Q: The site on this bacterial PemK/MazF family toxin mixes acidic loops with exposed hydrophobic side chains. How can a small binder satisfy both?

Target: MNKGEVWFVEFPLEEDESKSINRPVIVLDENILGVLSVKITKHKARKEDPYDIPIIYWEEASLRLASTARVSKVTLLTKDSFIFKIGNLHPDDLSRIEDMYRKFLKDNGAI

Starting binder: ARERREYDDDDGFFSGGGGYRPSDRLILYLMRILRRSPSLSRRTRRILQMLIIILYQAVSRAAA

Modelled complex:
Amino acid sequence: MNKGEVWFVEFPLEEDESKSINRPVIVLDENILGVLSVKITKHKARKEDPYDIPIIYWEEASLRLASTARVSKVTLLTKDSFIFKIGNLHPDDLSRIEDMYRKFLKDNGAI
Amino acid sequence: ARERREYDDDDGFFSGGGGYRPSDRLILYLMRILRRSPSLSRRTRRILQMLIIILYQAVSRAAA
Repeated sequence: MNKGEVWFVEFPLEEDESKSINRPVIVLDENILGVLSVKITKHKARKEDPYDIPIIYWEEASLRLASTARVSKVTLLTKDSFIFKIGNLHPDDLSRIEDMYRKFLKDNGAI
Repeated sequence: ARERREYDDDDGFFSGGGGYRPSDRLILYLMRILRRSPSLSRRTRRILQMLIIILYQAVSRAAA
């Protein structure tokens, strides 16, 4: 998996981690610990979460409908969660999401 | 001790263990807690998720 790829994954439910829901994610990084992934949702960017970024070029990424990257929901997934590659983000969308990820890290003391 | 074979293979520069440092093991442990602890509150889950990301970034910079 490479940075900027969009994958369909088994994403664990917060309420019951023995269950999962299949959903798209954006890959930000992969290493021996796992795959750093940003959740994609079909819901519009929320006002109360400043880290929601609309994906402008969602058709080019082969998403089925207009979608939002929820950078505040970044998580580390195991490789076993990854089902198949959907596509690649447009570079401008990836750049905006990466900039927001750095802001998210800074706002939370990680950098 | 007889079988040197134990290590044959790729031996790498890691002496054993598989290349995980203590901080890597902590990250893996926290990920397992999130996955296997359905009774955790939403607040506790968010704190653990953020801690995992903070540690991940620190470890990734040290490895680079």

A: We can follow swaps in the binder and see what they touch on the target. Every structure and binding effect here is predicted by computer, and none is measured.

Q: The starting binder has no reliable pose, so its contacts are unknown. What do L34K, R42I and I54K do?

A: Computed binding goes up, and all three are kept. Lys34, in the second helix, forms a salt bridge with target Glu17. In the third helix, Ile42 lies against target Glu14 and Glu15, while Lys54 hydrogen-bonds to the backbone of target Asn108 and touches Ala110. Charge pairing may help settle the pose, though no swap is isolated.

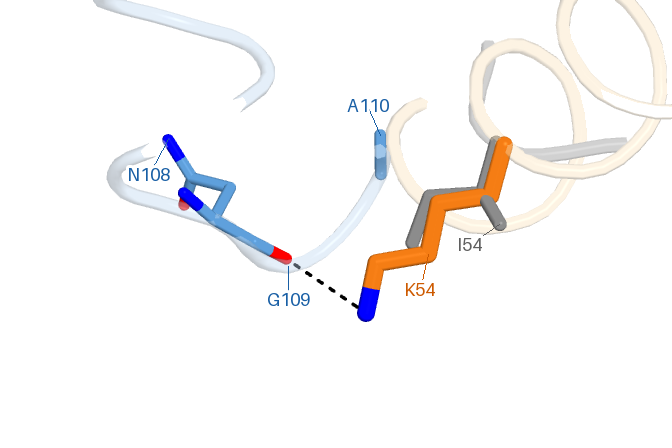
I54K near target Asn108 and Ala110, with the old side chain gray, the new one orange and the target blue. Dashes in these pictures mark polar contacts in a single prediction; the text follows the consensus of the predictions, so the two can differ.

Q: What about Y20W, K34R and Q57A? Loop residue Tyr20 touches target Ile32, Lys34 pairs with Glu17, and Gln57 hydrogen-bonds to Tyr101.

A: The calculation disfavors this variant, and its pose becomes uncertain. Alanine cannot make that hydrogen bond, which is one possible cause.

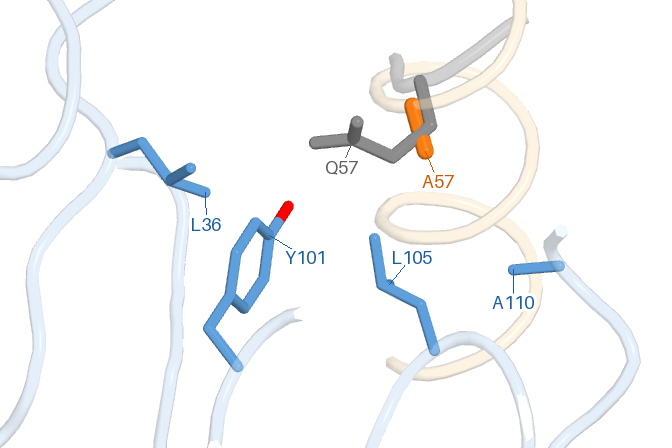
Q57A near target Tyr101 and Leu105.

Q: And R35P, R45I and Y56L? Arg35 grazes target Glu17 and Ser18, and Arg45 bonds to Glu15's backbone. Tyr56, in the third helix, hydrogen-bonds to target Asp29 and Asn31 amid Leu33, Leu36 and Leu76.

A: Computed binding drops sharply, leaving no dependable pose. Proline may disrupt the second helix, and the other swaps remove hydrogen-bonding groups.

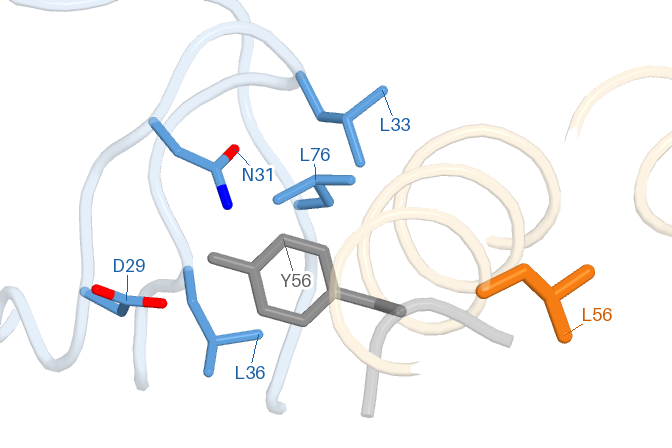
Y56L, overlaid on the earlier pose, near target Asp29, Asn31 and Leu36.

Q: Suppose Y56W alone replaces that tyrosine among the target's leucines?

A: Computed binding goes down, and the placement is unclear. Tryptophan is bulkier and lacks the hydroxyl, so it probably suits this partly polar spot less well.

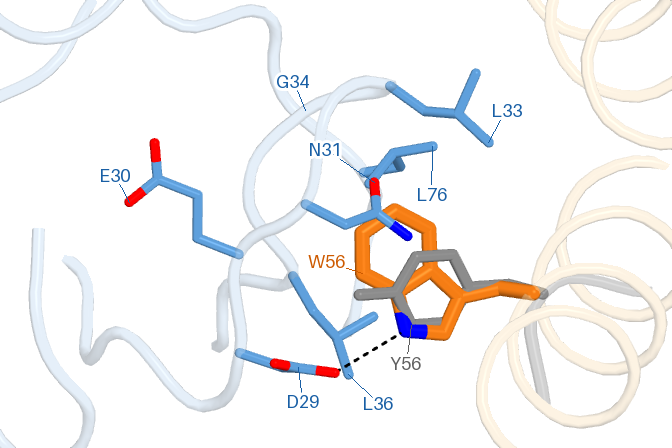
Y56W near target Asp29, Asn31 and Leu33.

Q: How do L28I, R45Q and R46K fare? Leu28 touches target Leu33, Arg45 holds Glu15, and Arg46 pairs with Glu14 near Lys73.

A: They are disfavored by the calculation. Ile28 keeps its contact, but Gln45 shifts to target Glu17, and Lys46 loses the salt bridge while staying near positive Lys73. A weaker grip on the acidic loop may be responsible.

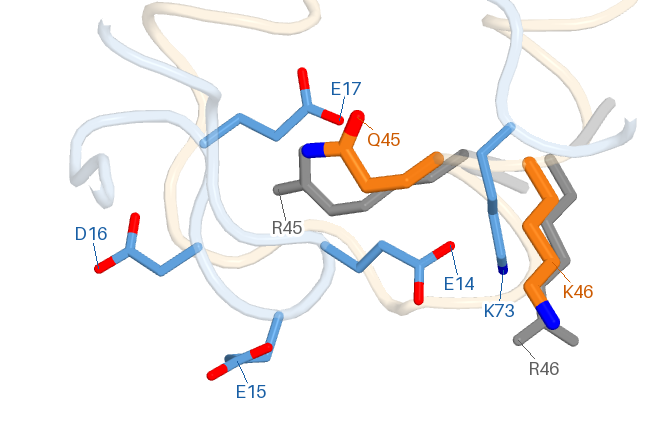
R45Q and R46K near target Glu14, Glu15, Glu17 and Lys73.

Q: Tyr20, Leu28 and Ile53 rest on target Ile32, Leu33 and Val74, respectively. What happens with Y20R, L28F and I53Y?

A: Computed binding falls steeply, and no clear pose emerges. Two added rings could crowd the interface, and arginine is a poor partner for isoleucine.

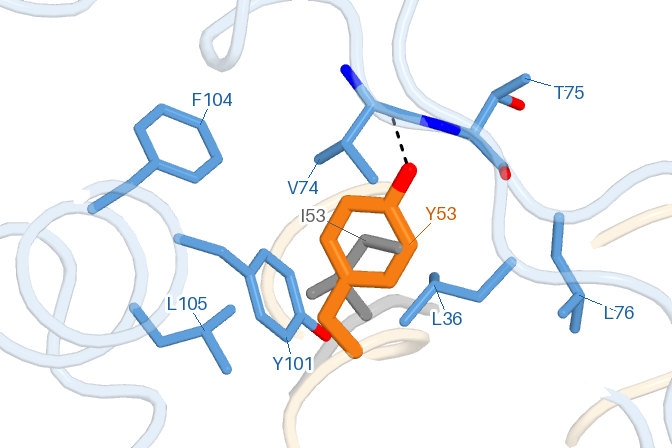
I53Y near target Val74, Leu76 and Leu105.

Q: What does P38K do, where a loop proline just brushes target Asp16?

A: Computed binding is essentially unchanged, so proline stays. Lysine hydrogen-bonds to target Ser18, but an exposed bond may gain little over bonding to water.

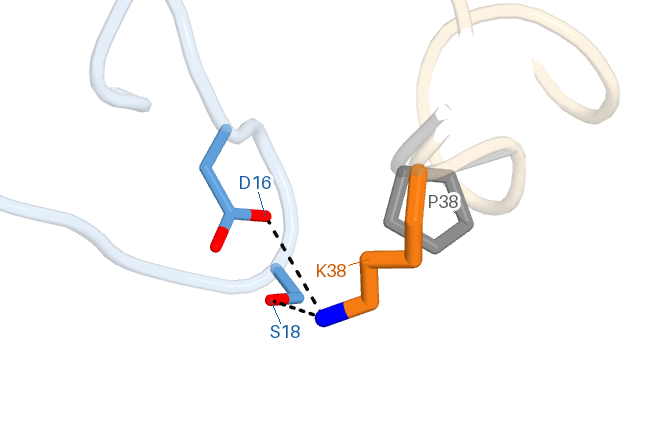
P38K near target Asp16 and Ser18.

Q: And R45Q with Y56A, where the old residues bond to target Glu15 and to Asp29 and Asn31?

A: The calculation strongly disfavors the pair, and the pose is unresolved. Alanine offers neither ring nor hydroxyl, a likely cost, though Gln45 may contribute.

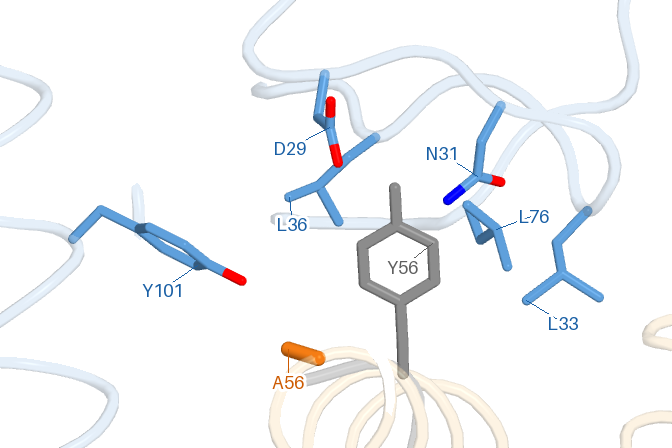
Y56A, overlaid on the earlier pose, near target Asp29, Asn31 and Leu76.

Q: Gln49, in the third helix, hydrogen-bonds to the backbone of target Val74. What about Q49N?

A: Computed binding goes up, making this the best design so far. Asn49 keeps that bond and adds one to target Thr75. The shorter side chain seems to position its amide for both.

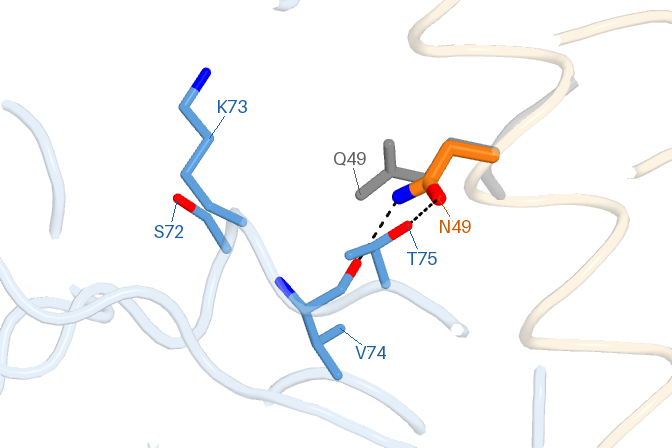
Q49N near target Val74 and Thr75.

Q: What of I42Y and Y56K? Ile42 touches target Glu15, and Tyr56 spans Asp29, Asn31 and the leucines.

A: Computed binding goes far down, with no trustworthy pose. Lysine might complement target Asp29, but probably cannot replace a ring among leucines. Tyr42's share is unknown.

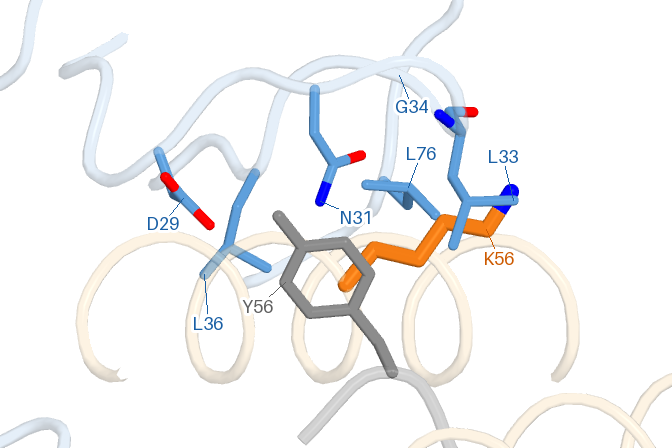
Y56K, overlaid on the earlier pose, near target Asp29, Leu33 and Leu36.

Q: How about N49V, M50F and Q57E? Asn49 bonds to target Val74 and Thr75, Met50 touches Phe104 and Asn108, and Gln57 bonds to Tyr101.

A: This variant is heavily disfavored by the calculation. Phe50 and Glu57 keep their predecessors' contacts, while Val49 only leans on target Thr75. Losing both hydrogen bonds there is a plausible cause.

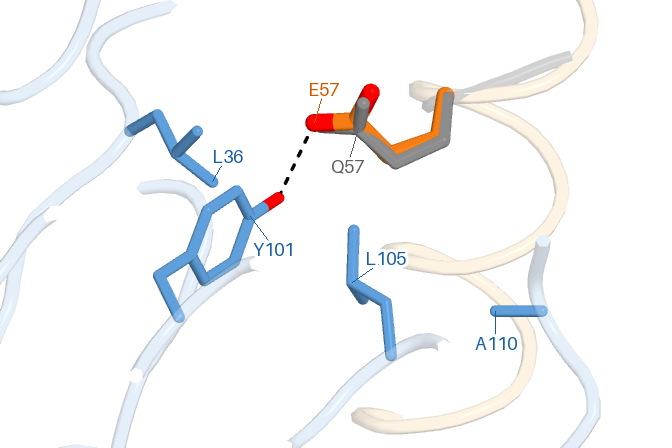
Q57E near target Tyr101 and Leu105.

Q: With Asn49 in place, what does Y56W do where tyrosine bonds to target Asp29 and Asn31?

A: Computed binding decreases. Tryptophan spreads onto target Glu30 and Gly34 but makes neither hydrogen bond, suggesting that wider contact cannot make up for them.

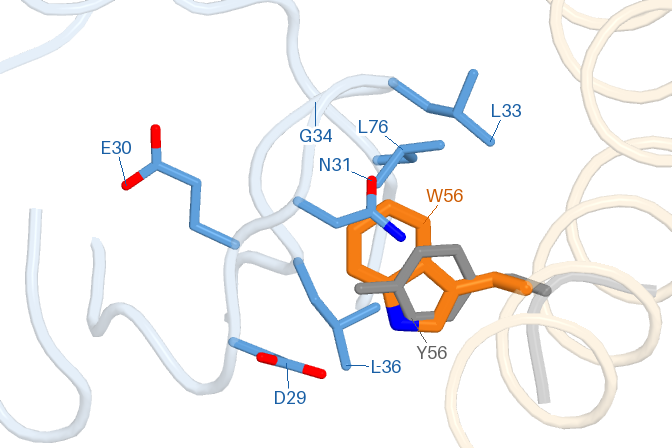
Y56W near target Asp29, Glu30, Asn31 and Gly34.

Q: And Y56W at that same spot, together with G18K and I53L? Loop residue Gly18 has no lasting contact, and Ile53 touches target Val74 and Thr75.

A: Computed binding goes down a long way. Lys18 finds no partner, Leu53 turns to target Leu105, and Trp56 again lacks the hydrogen bonds. The contacts don't explain why the loss exceeds tryptophan's alone.

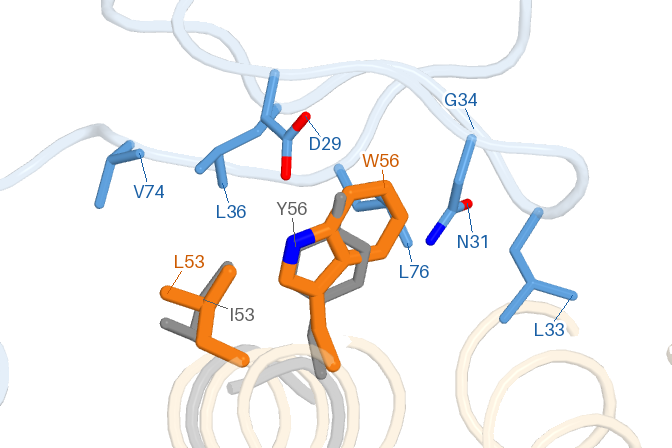
Y56W and I53L near target Asp29, Leu36 and Val74.

Q: Asp24, in the second helix, touches target Leu33, and Ser60, in the third, skims Asp29 and Asn31. What do D24E and S60K bring?

A: The calculation favors them, and both are kept. Glu24 stays on target Leu33, while Lys60 forms a salt bridge with Asp29. That pairing is the likelier contributor, though it isn't isolated.

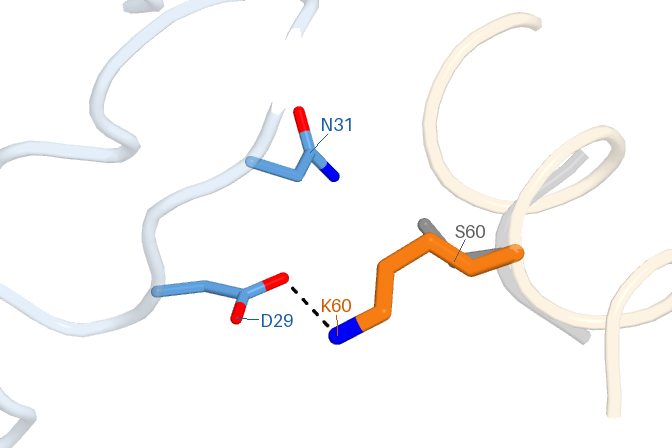
S60K near target Asp29 and Asn31.

Q: What about E24V, I27L and P38R? Glu24 and Ile27 sit against target Leu33, and Pro38 hardly reaches Asp16.

A: Computed binding declines. Leu27 keeps its contact and Arg38 bonds to target Ser18, but Val24 nearly loses Leu33, and binder Tyr20 leaves Ile32. Looser packing along this edge may be the cost.

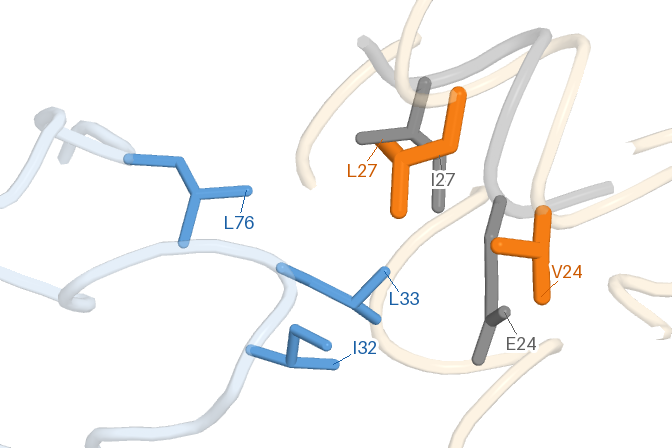
I27L and E24V near target Ile32 and Leu33.

Q: Take D8S, at a loop position with no stable contact, plus Y56W, where tyrosine bonds to target Asp29 and Asn31. What results?

A: The pair is disfavored by the calculation. Ser8 stays free. Trp56 bonds to target Asp29 but not Asn31, and loses Leu33, again suggesting a poorer fit than tyrosine's.

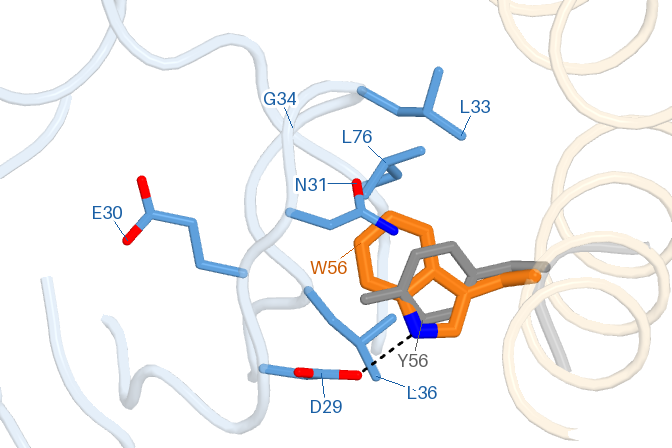
Y56W near target Asp29, Asn31 and Leu33.

Q: How do P38K, I53L and Q57E combine? Pro38 grazes target Asp16, Ile53 touches Thr75, and Gln57 bonds to Tyr101 beside Leu105.

A: Computed binding rises, and all three carry forward. Lys38 bonds to target Ser18, Leu53 meets Leu105, and Glu57 keeps the Tyr101 bond while reaching Ile111. Binder Met50 gains target Leu105 and Ala110, though Lys54 loses its hydrogen bond. Since P38K alone was neutral earlier, fuller packing on the target's helix probably matters more.

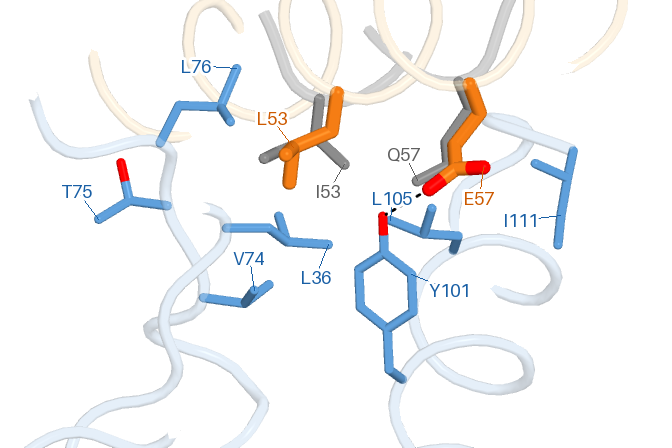
Q57E and I53L near target Tyr101, Leu105 and Ile111.

Q: And E24D, N49H and K60S? Glu24 touches target Leu33, Asn49 bonds to Val74 and Thr75, and Lys60 pairs with Asp29.

A: The calculation disfavors them by a wide margin. Asp24 still touches target Leu33, but His49 keeps only the Val74 bond, and Ser60 gives up the salt bridge. Both polar losses may count.

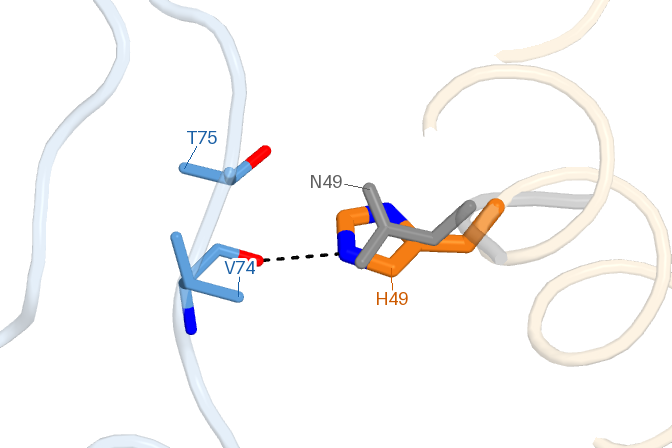
N49H near target Val74 and Thr75.

Q: Which design is best overall?

A: The one carrying D24E, L34K, P38K, R42I, Q49N, I53L, I54K, Q57E and S60K. Its computed binding is far above the start's, with a confidently predicted interface.

Final binder: ARERREYDDDDGFFSGGGGYRPSERLILYLMRIKRRSKSLSIRTRRILNMLILKLYEAVKRAAA

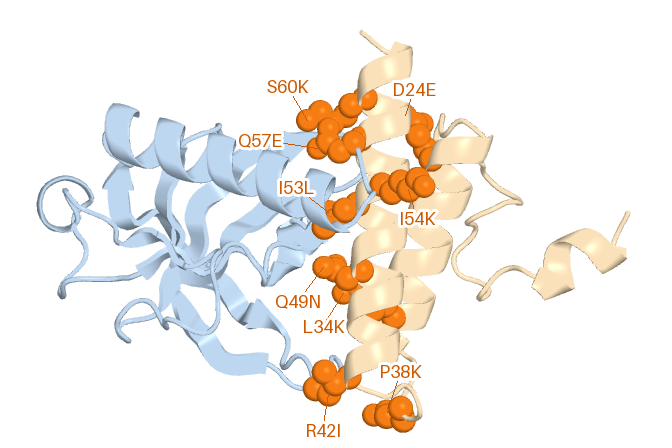
The final complex, with the target pale blue, the binder pale orange and changed side chains as orange spheres.

Q: So what does this target want from a binder?

A: The predictions most clearly favor tyrosine at 56, bonding to target Asp29 and Asn31 while packing among leucines, and asparagine at 49, bonding to Val74 and Thr75.

Grouped swaps suggest the rest. Positive side chains at binder positions 34, 46 and 60 pair with target Glu17, Glu14 and Asp29, while binder Ile42 and Arg45 line the acidic loop. Binder Met50, Leu53 and Glu57 cover the target's helix from Tyr101 to Leu105, and binder Glu24, Ile27 and Leu28 surround target Leu33.

The predictions argue against replacing binder Tyr56, even with a larger ring, and more tentatively against giving up the hydrogen bonds at 49 or the arginines at 45 and 46.